Engineer: The target is a phosphate ABC transporter substrate-binding protein from Nitrosomonadales, or possibly one domain of it. The binder is an antibody Fv, numbered sequentially along each chain.

Target sequence: MMKLKLKLLSALLALVIGEAHAENVVVIGHAGLSKLNANTVQRIFTGKIIEIDGMHVTAVNHKAGALRDRFLQHYLNQKDDKYTAYWTVRRFIGKGIPPKELSSAAEVINFVQTTPGAIGYIDENELKPDLNVVSR

Starting Fv: VH: EVQLVQSGAEVKKPGASVKVSCKASGYNSTSSLTHWVRQAPGQGLEWIGYIVMTLNFATYARKFQGRVTMTADTSTSTVYMELSSLRSEDTAVYYCARLYWEDHGDDNYWGQGTLVTVSS VL: DVQVTQSPSSLSASVGDRVTITCRSSQSLLRSGGINLLSWYLHKPGKAPQLLIYEASNRASGVPDRFSGSGSGTDFTLTISSLQPEDFATYYCQQLLNGRVTFGQGTKVEIK

The predicted pose of the binder on its target:
Amino acid sequence: MMKLKLKLLSALLALVIGEAHAENVVVIGHAGLSKLNANTVQRIFTGKIIEIDGMHVTAVNHKAGALRDRFLQHYLNQKDDKYTAYWTVRRFIGKGIPPKELSSAAEVINFVQTTPGAIGYIDENELKPDLNVVSR
Amino acid sequence: EVQLVQSGAEVKKPGASVKVSCKASGYNSTSSLTHWVRQAPGQGLEWIGYIVMTLNFATYARKFQGRVTMTADTSTSTVYMELSSLRSEDTAVYYCARLYWEDHGDDNYWGQGTLVTVSS
Amino acid sequence: DVQVTQSPSSLSASVGDRVTITCRSSQSLLRSGGINLLSWYLHKPGKAPQLLIYEASNRASGVPDRFSGSGSGTDFTLTISSLQPEDFATYYCQQLLNGRVTFGQGTKVEIK
Repeated sequence: MMKLKLKLLSALLALVIGEAHAENVVVIGHAGLSKLNANTVQRIFTGKIIEIDGMHVTAVNHKAGALRDRFLQHYLNQKDDKYTAYWTVRRFIGKGIPPKELSSAAEVINFVQTTPGAIGYIDENELKPDLNVVSR
Repeated sequence: EVQLVQSGAEVKKPGASVKVSCKASGYNSTSSLTHWVRQAPGQGLEWIGYIVMTLNFATYARKFQGRVTMTADTSTSTVYMELSSLRSEDTAVYYCARLYWEDHGDDNYWGQGTLVTVSS
Repeated sequence: DVQVTQSPSSLSASVGDRVTITCRSSQSLLRSGGINLLSWYLHKPGKAPQLLIYEASNRASGVPDRFSGSGSGTDFTLTISSLQPEDFATYYCQQLLNGRVTFGQGTKVEIK
């Protein structure tokens, strides 16, 4: 009885640990922004959408790193070198400026909560109850 | 520090094509724009276009549209410029360059130049 | 495309002279943020072009302070305050508005 419970608990911990940590990015927005589908998020972060319902939207990125890589893979199906190159060309031809880069979830959360129309992303484990999750 | 090293001089007949290579070494951003510029004897500098290596994406000057193709090989950090239907007026020194544009670490880096001579 | 036109096409000068070269653009090169998308280059036969001035008025690293750039919008000037022996060369202005590059026709500065 006791040996079987320990084996089941060990298997459950292995499954929970193996699934829990590396994969989930959430997109947060300023209060009042509606839910967004993945295509709309992609278009915002590539500068193709700059306004939703008459409100100017302001996207922010993290600096290069694992969270940004996960965001880019999930929403853009792109690696960071191609995303960076996309924005290099877009700036060069005068069609926009890349989203500002921030260094931490705390900075992204503060920017999103204090800036009307702001949109950013964080790891799901940084999520707080008062945040407006606009895409998952 | 970026160095741009080009392939050697070429002699071609009218109607042929030429393909010039430009290899980047040292600290380098693969997102940077590599420009091609030429100077014919007794003439000024003339922009041909640029390529972005990571995108294999190129933009050409209007004059060269339809005759120029730029390609990239990211595994060797090399870009290529191919000019077809060569005429004697295409005799020039061809440069690859990282032109200053914004503060991207793409300070003025130029290849050594490649002389292409088109003669019958 | 944006055209840039230099004046004069050539000039003769002596060491120590003040030299002025103008560049006129068919469209304003002034971008939002107050930046003019104009550069000046020096070019000698057998050498790659050398950047002198970027954004109309900023000297590139290692460029002597006898070189200065001024102007905004459509009219730009390169000034060499006291010409040196190494300054006999051809000078080009270059614009890069909207991701396309144009060089001026060049100004050859020759020894008198």

Where does the Fv sit?

Analyst: All structures and binding changes here are computed predictions, not laboratory measurements. The Fv sits on a helical stretch of the target. VH L33, H35, Y50 and W101 gather around target F92, whose backbone forms a hydrogen bond with that of VL G99. VH E102 pairs with target R91, while VH S31, V52, L55 and F57 cover target T84, A85 and V89.

Engineer: VH W101 in CDR-H3 lies against target T88, R91 and F92. Does VH W101->Y reduce binding?

Analyst: No, predicted binding holds, and the starting design remains the current lead. Tyrosine keeps the packing on R91 and F92 and trades the T88 contact for a hydrogen bond to the R91 backbone. VH E102 also gains packing against R91, so gains and losses may cancel.

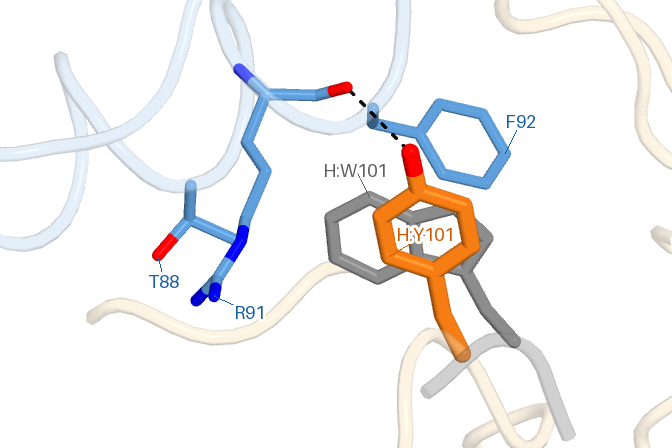
VH W101->Y is shown with the old side chain gray, the new one orange, and target T88, R91 and F92 blue. Dashes in these pictures mark polar contacts in a single prediction; the description keeps to bonds found in a majority of the models.

Engineer: VH W101->I + VL A56->I changes that same tryptophan and a CDR-L2 alanine with no stable target contact. Is this variant tighter or looser than the current lead?

Analyst: Looser, by prediction, and its placement is uncertain. Branched isoleucine may fit poorly where the flat ring lay, but the effects of the two substitutions cannot be separated.

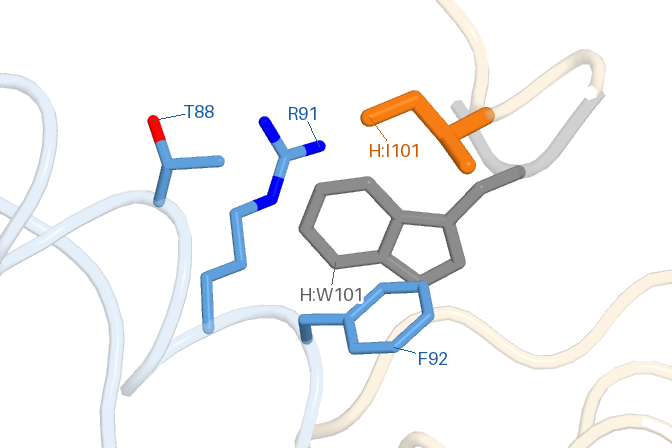
VH W101->I is shown with target T88, R91 and F92.

Engineer: VH H35 in CDR-H1 touches target F92. Suppose I claim that VH H35->Y makes a better binder. Do you agree?

Analyst: I disagree; it is predicted to bind worse. No reliable pose emerges, so I can only infer that the larger ring crowds the space around F92.

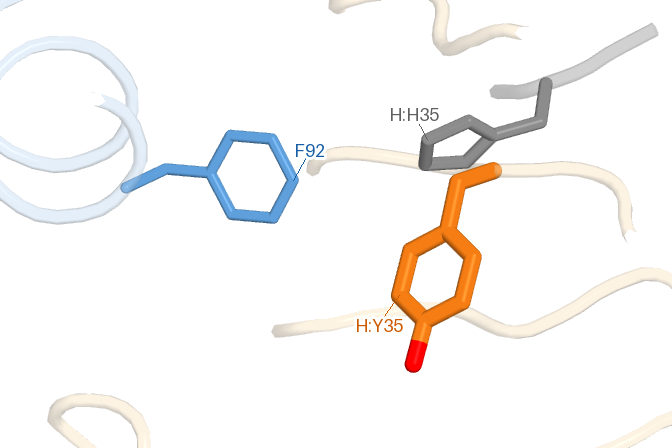
VH H35->Y is shown with target F92.

Engineer: VL G99 in CDR-L3 makes that backbone hydrogen bond with target F92. Does VL G99->F reduce binding?

Analyst: Yes, predicted binding falls sharply, with no dependable arrangement of the complex. Having no side chain, glycine probably lets the backbones approach more closely than phenylalanine can.

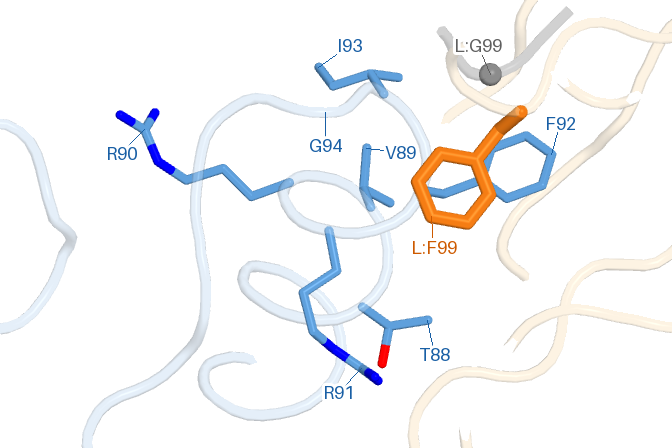
VL G99->F is overlaid on the earlier pose, with target T88 through G94.

Engineer: VH E102 in CDR-H3 forms a salt bridge with target R91. Is VH E102->R a tighter or a looser binder?

Analyst: Far looser, according to the prediction. Its contacts are unresolved, but reversing the charge would replace attraction to R91 with repulsion, which is the likely cause.

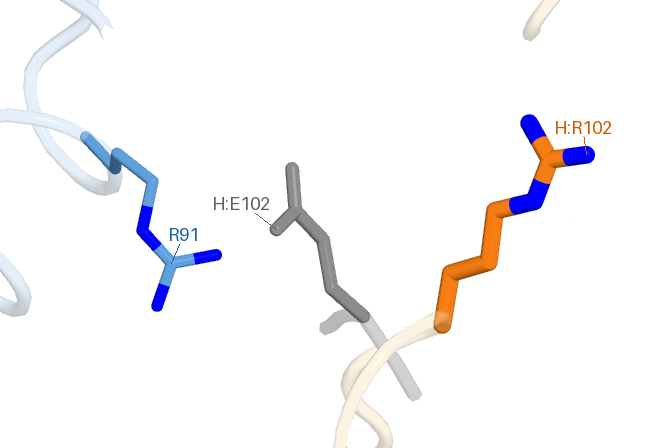
VH E102->R is overlaid on the earlier pose, with target R91.

Engineer: Consider VH W101->Q + VH D103->G, both in CDR-H3. The tryptophan touches target T88, R91 and F92, while the aspartate has no consistent partner on the target. Would you agree that this variant binds better?

Analyst: I agree; it is predicted to bind better and becomes the current lead. Glutamine still rests against F92 and adds a hydrogen bond to the T88 backbone, while the glycine only grazes R91. The new bond may help, as may a more flexible loop, but neither substitution appears alone to settle that.

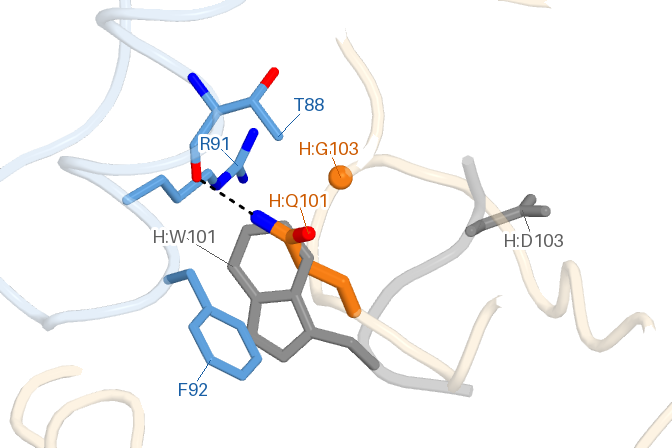
VH W101->Q + VH D103->G is shown with target T88, R91 and F92.

Engineer: On that background, VH F57 in CDR-H2 contacts target V89, and VL G99 still bonds to target F92. Does VH F57->I + VL G99->F reduce binding?

Analyst: Yes, the predicted loss is large, and the Fv has no trustworthy placement. VL G99->F is very damaging alone and could explain this, so we learn little about VH position 57.

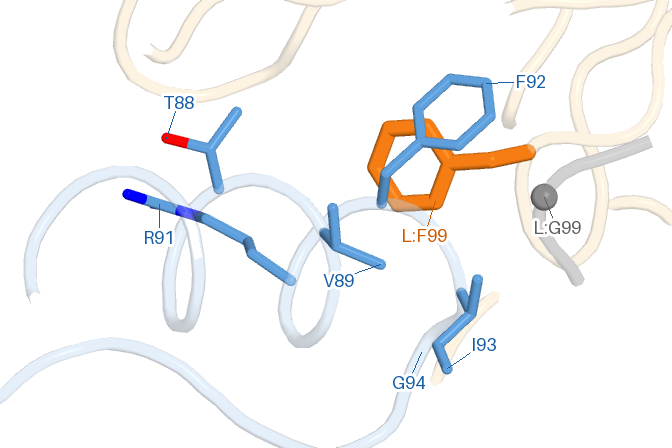
VL G99->F is overlaid on the earlier pose, with target residues including R91, F92 and I93.

Engineer: In the current lead, VH T54 in CDR-H2 rests against target D81. Is VH T54->A tighter or looser?

Analyst: Much tighter in the prediction, so it is carried forward. Alanine touches both target D81 and K82. VH S31 gives up a hydrogen bond to the D81 backbone and makes one through its own backbone to target T88. VH V52 now reaches target A85, and VL L96 reaches target F92. The smaller side chain seems to let the whole Fv settle against the helix.

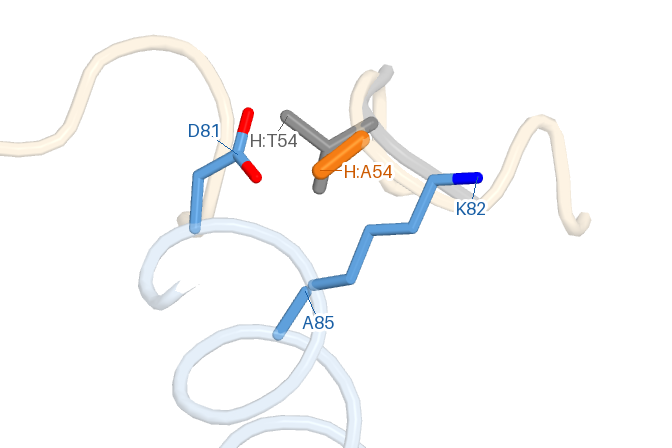
VH T54->A is shown with target D81, K82 and A85.

Engineer: Besides that bond to T88, VH S31 in CDR-H1 touches target T84 and A85, while VH A54 meets D81 and K82. My claim is that VH S31->N + VH A54->Y binds better. Agree or disagree?

Analyst: Disagree; it is expected to bind far worse, and no clear pose is found. Both substitutions add bulk close to the helix, so either or both might hold the Fv away.

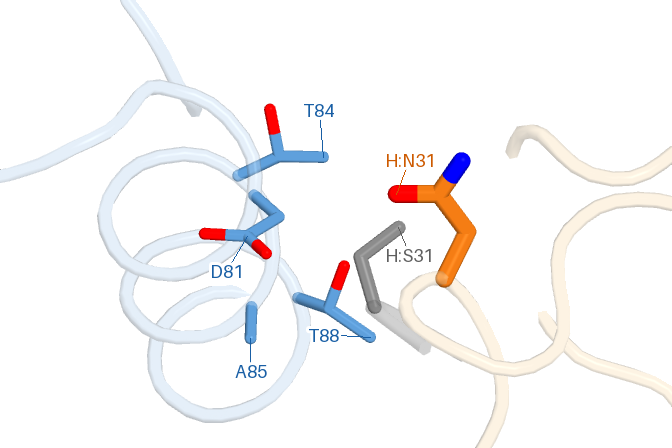
VH S31->N is shown with target D81, T84, A85 and T88.

Engineer: VH H35 contacts target F92, and VH L55 in CDR-H2 lies on target K82 and A85. Does VH H35->D + VH L55->W reduce binding?

Analyst: Yes, modelled binding drops, and the Fv adopts a different pose. The aspartate forms a salt bridge with target R91, and the tryptophan meets target T58, K100 and F111. These contacts apparently fail to make up for the original fit, though either substitution could drive the shift.

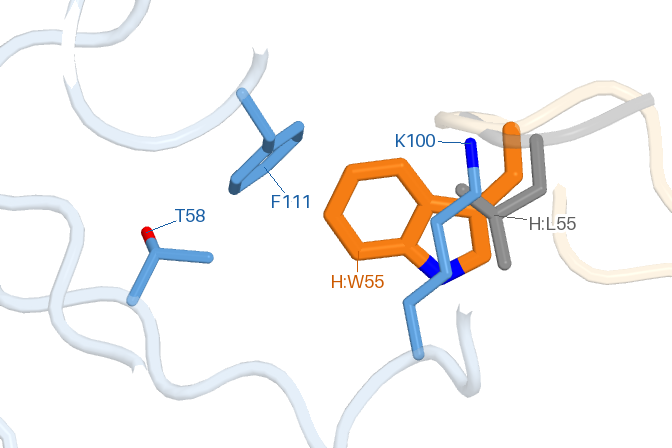
VH L55->W is shown with target T58, K100 and F111, with the old binder overlaid on the new pose.

Engineer: VL G99->I puts a branched side chain on the glycine that bonds to target F92. Tighter or looser than the current lead?

Analyst: The prediction is far looser. Isoleucine touches target I93, but the backbone hydrogen bond to F92 is gone. That suggests added hydrophobic contact is a poor exchange for the close backbone approach.

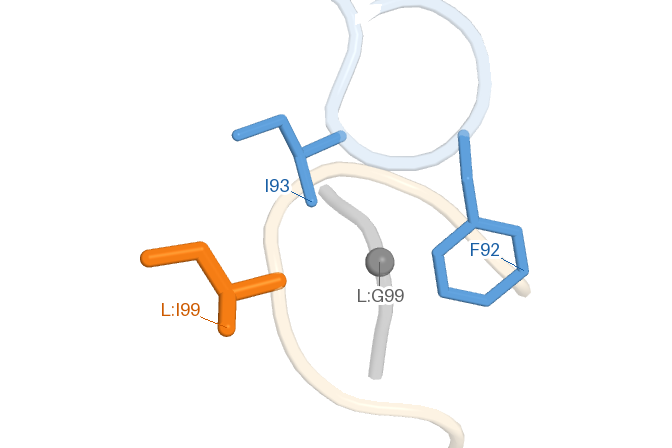
VL G99->I is shown with target F92 and I93.

Engineer: VH S31 engages target T84, A85 and T88, and VH Y50 in CDR-H2 leans on target F92. Say I claim that VH S31->E + VH Y50->V improves binding. Do you agree?

Analyst: No, computed binding is much worse, and the contacts cannot be assigned with confidence. Glutamate brings length and charge to a snug spot, while valine removes an aromatic neighbour of F92. Either could be responsible.

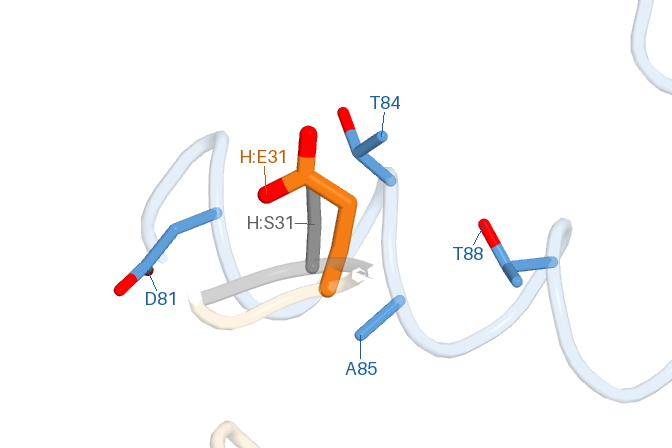
VH S31->E is shown with target D81, T84, A85 and T88.

Engineer: VL L96 in CDR-L3 touches target F92. Does VL L96->S reduce binding?

Analyst: No, it increases predicted binding, and this variant becomes the current lead. Serine touches F92 too, so the contacts do not explain the gain. A smaller side chain might ease crowding, but that is conjecture.

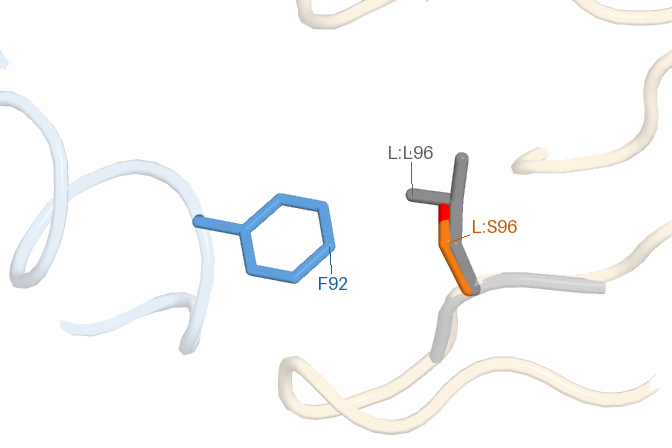
VL L96->S is shown with target F92.

Engineer: VL G99 keeps its backbone bond to target F92 in this lead. Is VL G99->K a tighter or a looser binder?

Analyst: Much looser, as modelled, with no settled pose. Aromatic, branched and charged replacements all fare badly here, which points to a need for glycine's small size or backbone freedom.

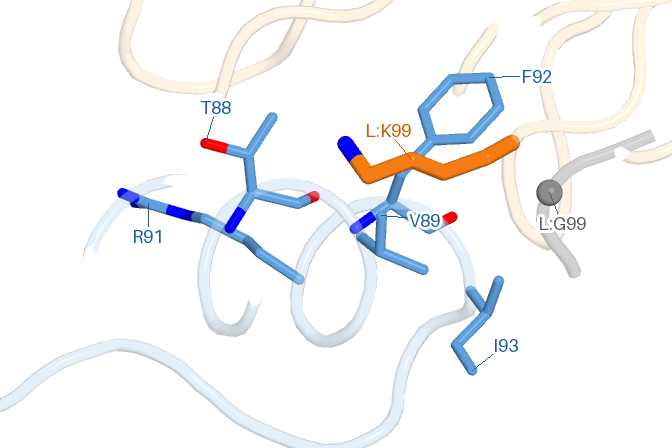
VL G99->K is overlaid on the earlier pose, with target T88, V89, R91, F92 and I93.

Engineer: VH V52 in CDR-H2 sits against target A85 and V89. The claim is that VH V52->F binds better. Agree or disagree?

Analyst: Disagree; predicted binding is far worse. The pose is uncertain, but a phenyl ring probably needs more room than the helix leaves there.

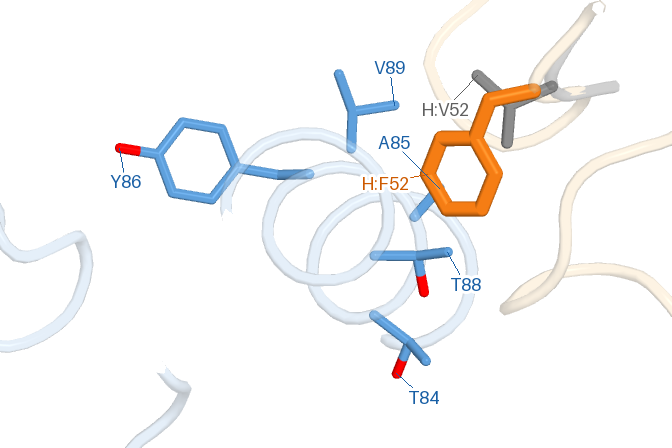
VH V52->F is overlaid on the earlier pose, with target T84, A85, Y86, T88 and V89.

Engineer: Which design comes out best overall?

Analyst: The one carrying VH T54->A + VH W101->Q + VH D103->G + VL L96->S. It is predicted to bind far better than the start, and its interface is modelled with confidence.

Final Fv: VH: EVQLVQSGAEVKKPGASVKVSCKASGYNSTSSLTHWVRQAPGQGLEWIGYIVMALNFATYARKFQGRVTMTADTSTSTVYMELSSLRSEDTAVYYCARLYQEGHGDDNYWGQGTLVTVSS VL: DVQVTQSPSSLSASVGDRVTITCRSSQSLLRSGGINLLSWYLHKPGKAPQLLIYEASNRASGVPDRFSGSGSGTDFTLTISSLQPEDFATYYCQQSLNGRVTFGQGTKVEIK

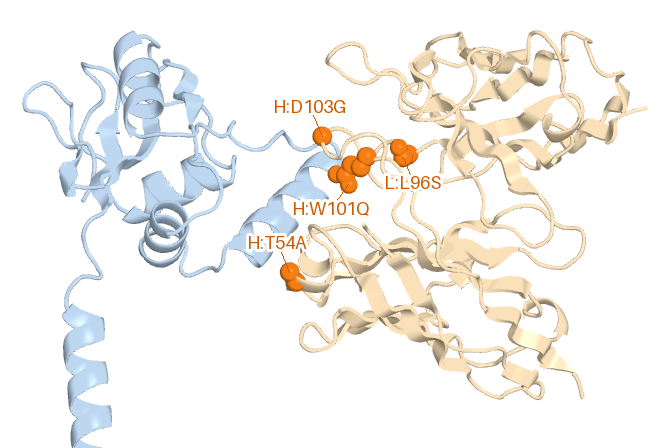
The whole final complex is shown with the target pale blue, the binder pale orange, and side chains that differ from the start as orange spheres.

Engineer: What does this target want from a binder?

Analyst: The predictions favor enclosing target F92 with VH L33, H35, Y50 and Q101 and a small serine at VL 96, while glycine at VL 99 bonds to its backbone. They favor an acidic side chain at VH 102 for target R91. VH 101 need not be aromatic: glutamine, alongside glycine at VH 103, hydrogen bonds to target T88, which VH H104 also touches. Along the helix, they favor compact residues, namely serine at VH 31, valine at VH 52 and alanine at VH 54, with hydrophobic VH L55 and F57 covering target K82, A85 and V89.

They argue against a side chain at VL 99, a positive charge at VH 102, and larger rings at VH 35 or 52. Added bulk at VH 31, 54 or 55, valine at VH 50 and isoleucine at VH 101 also look unfavorable, though that evidence comes only from paired substitutions.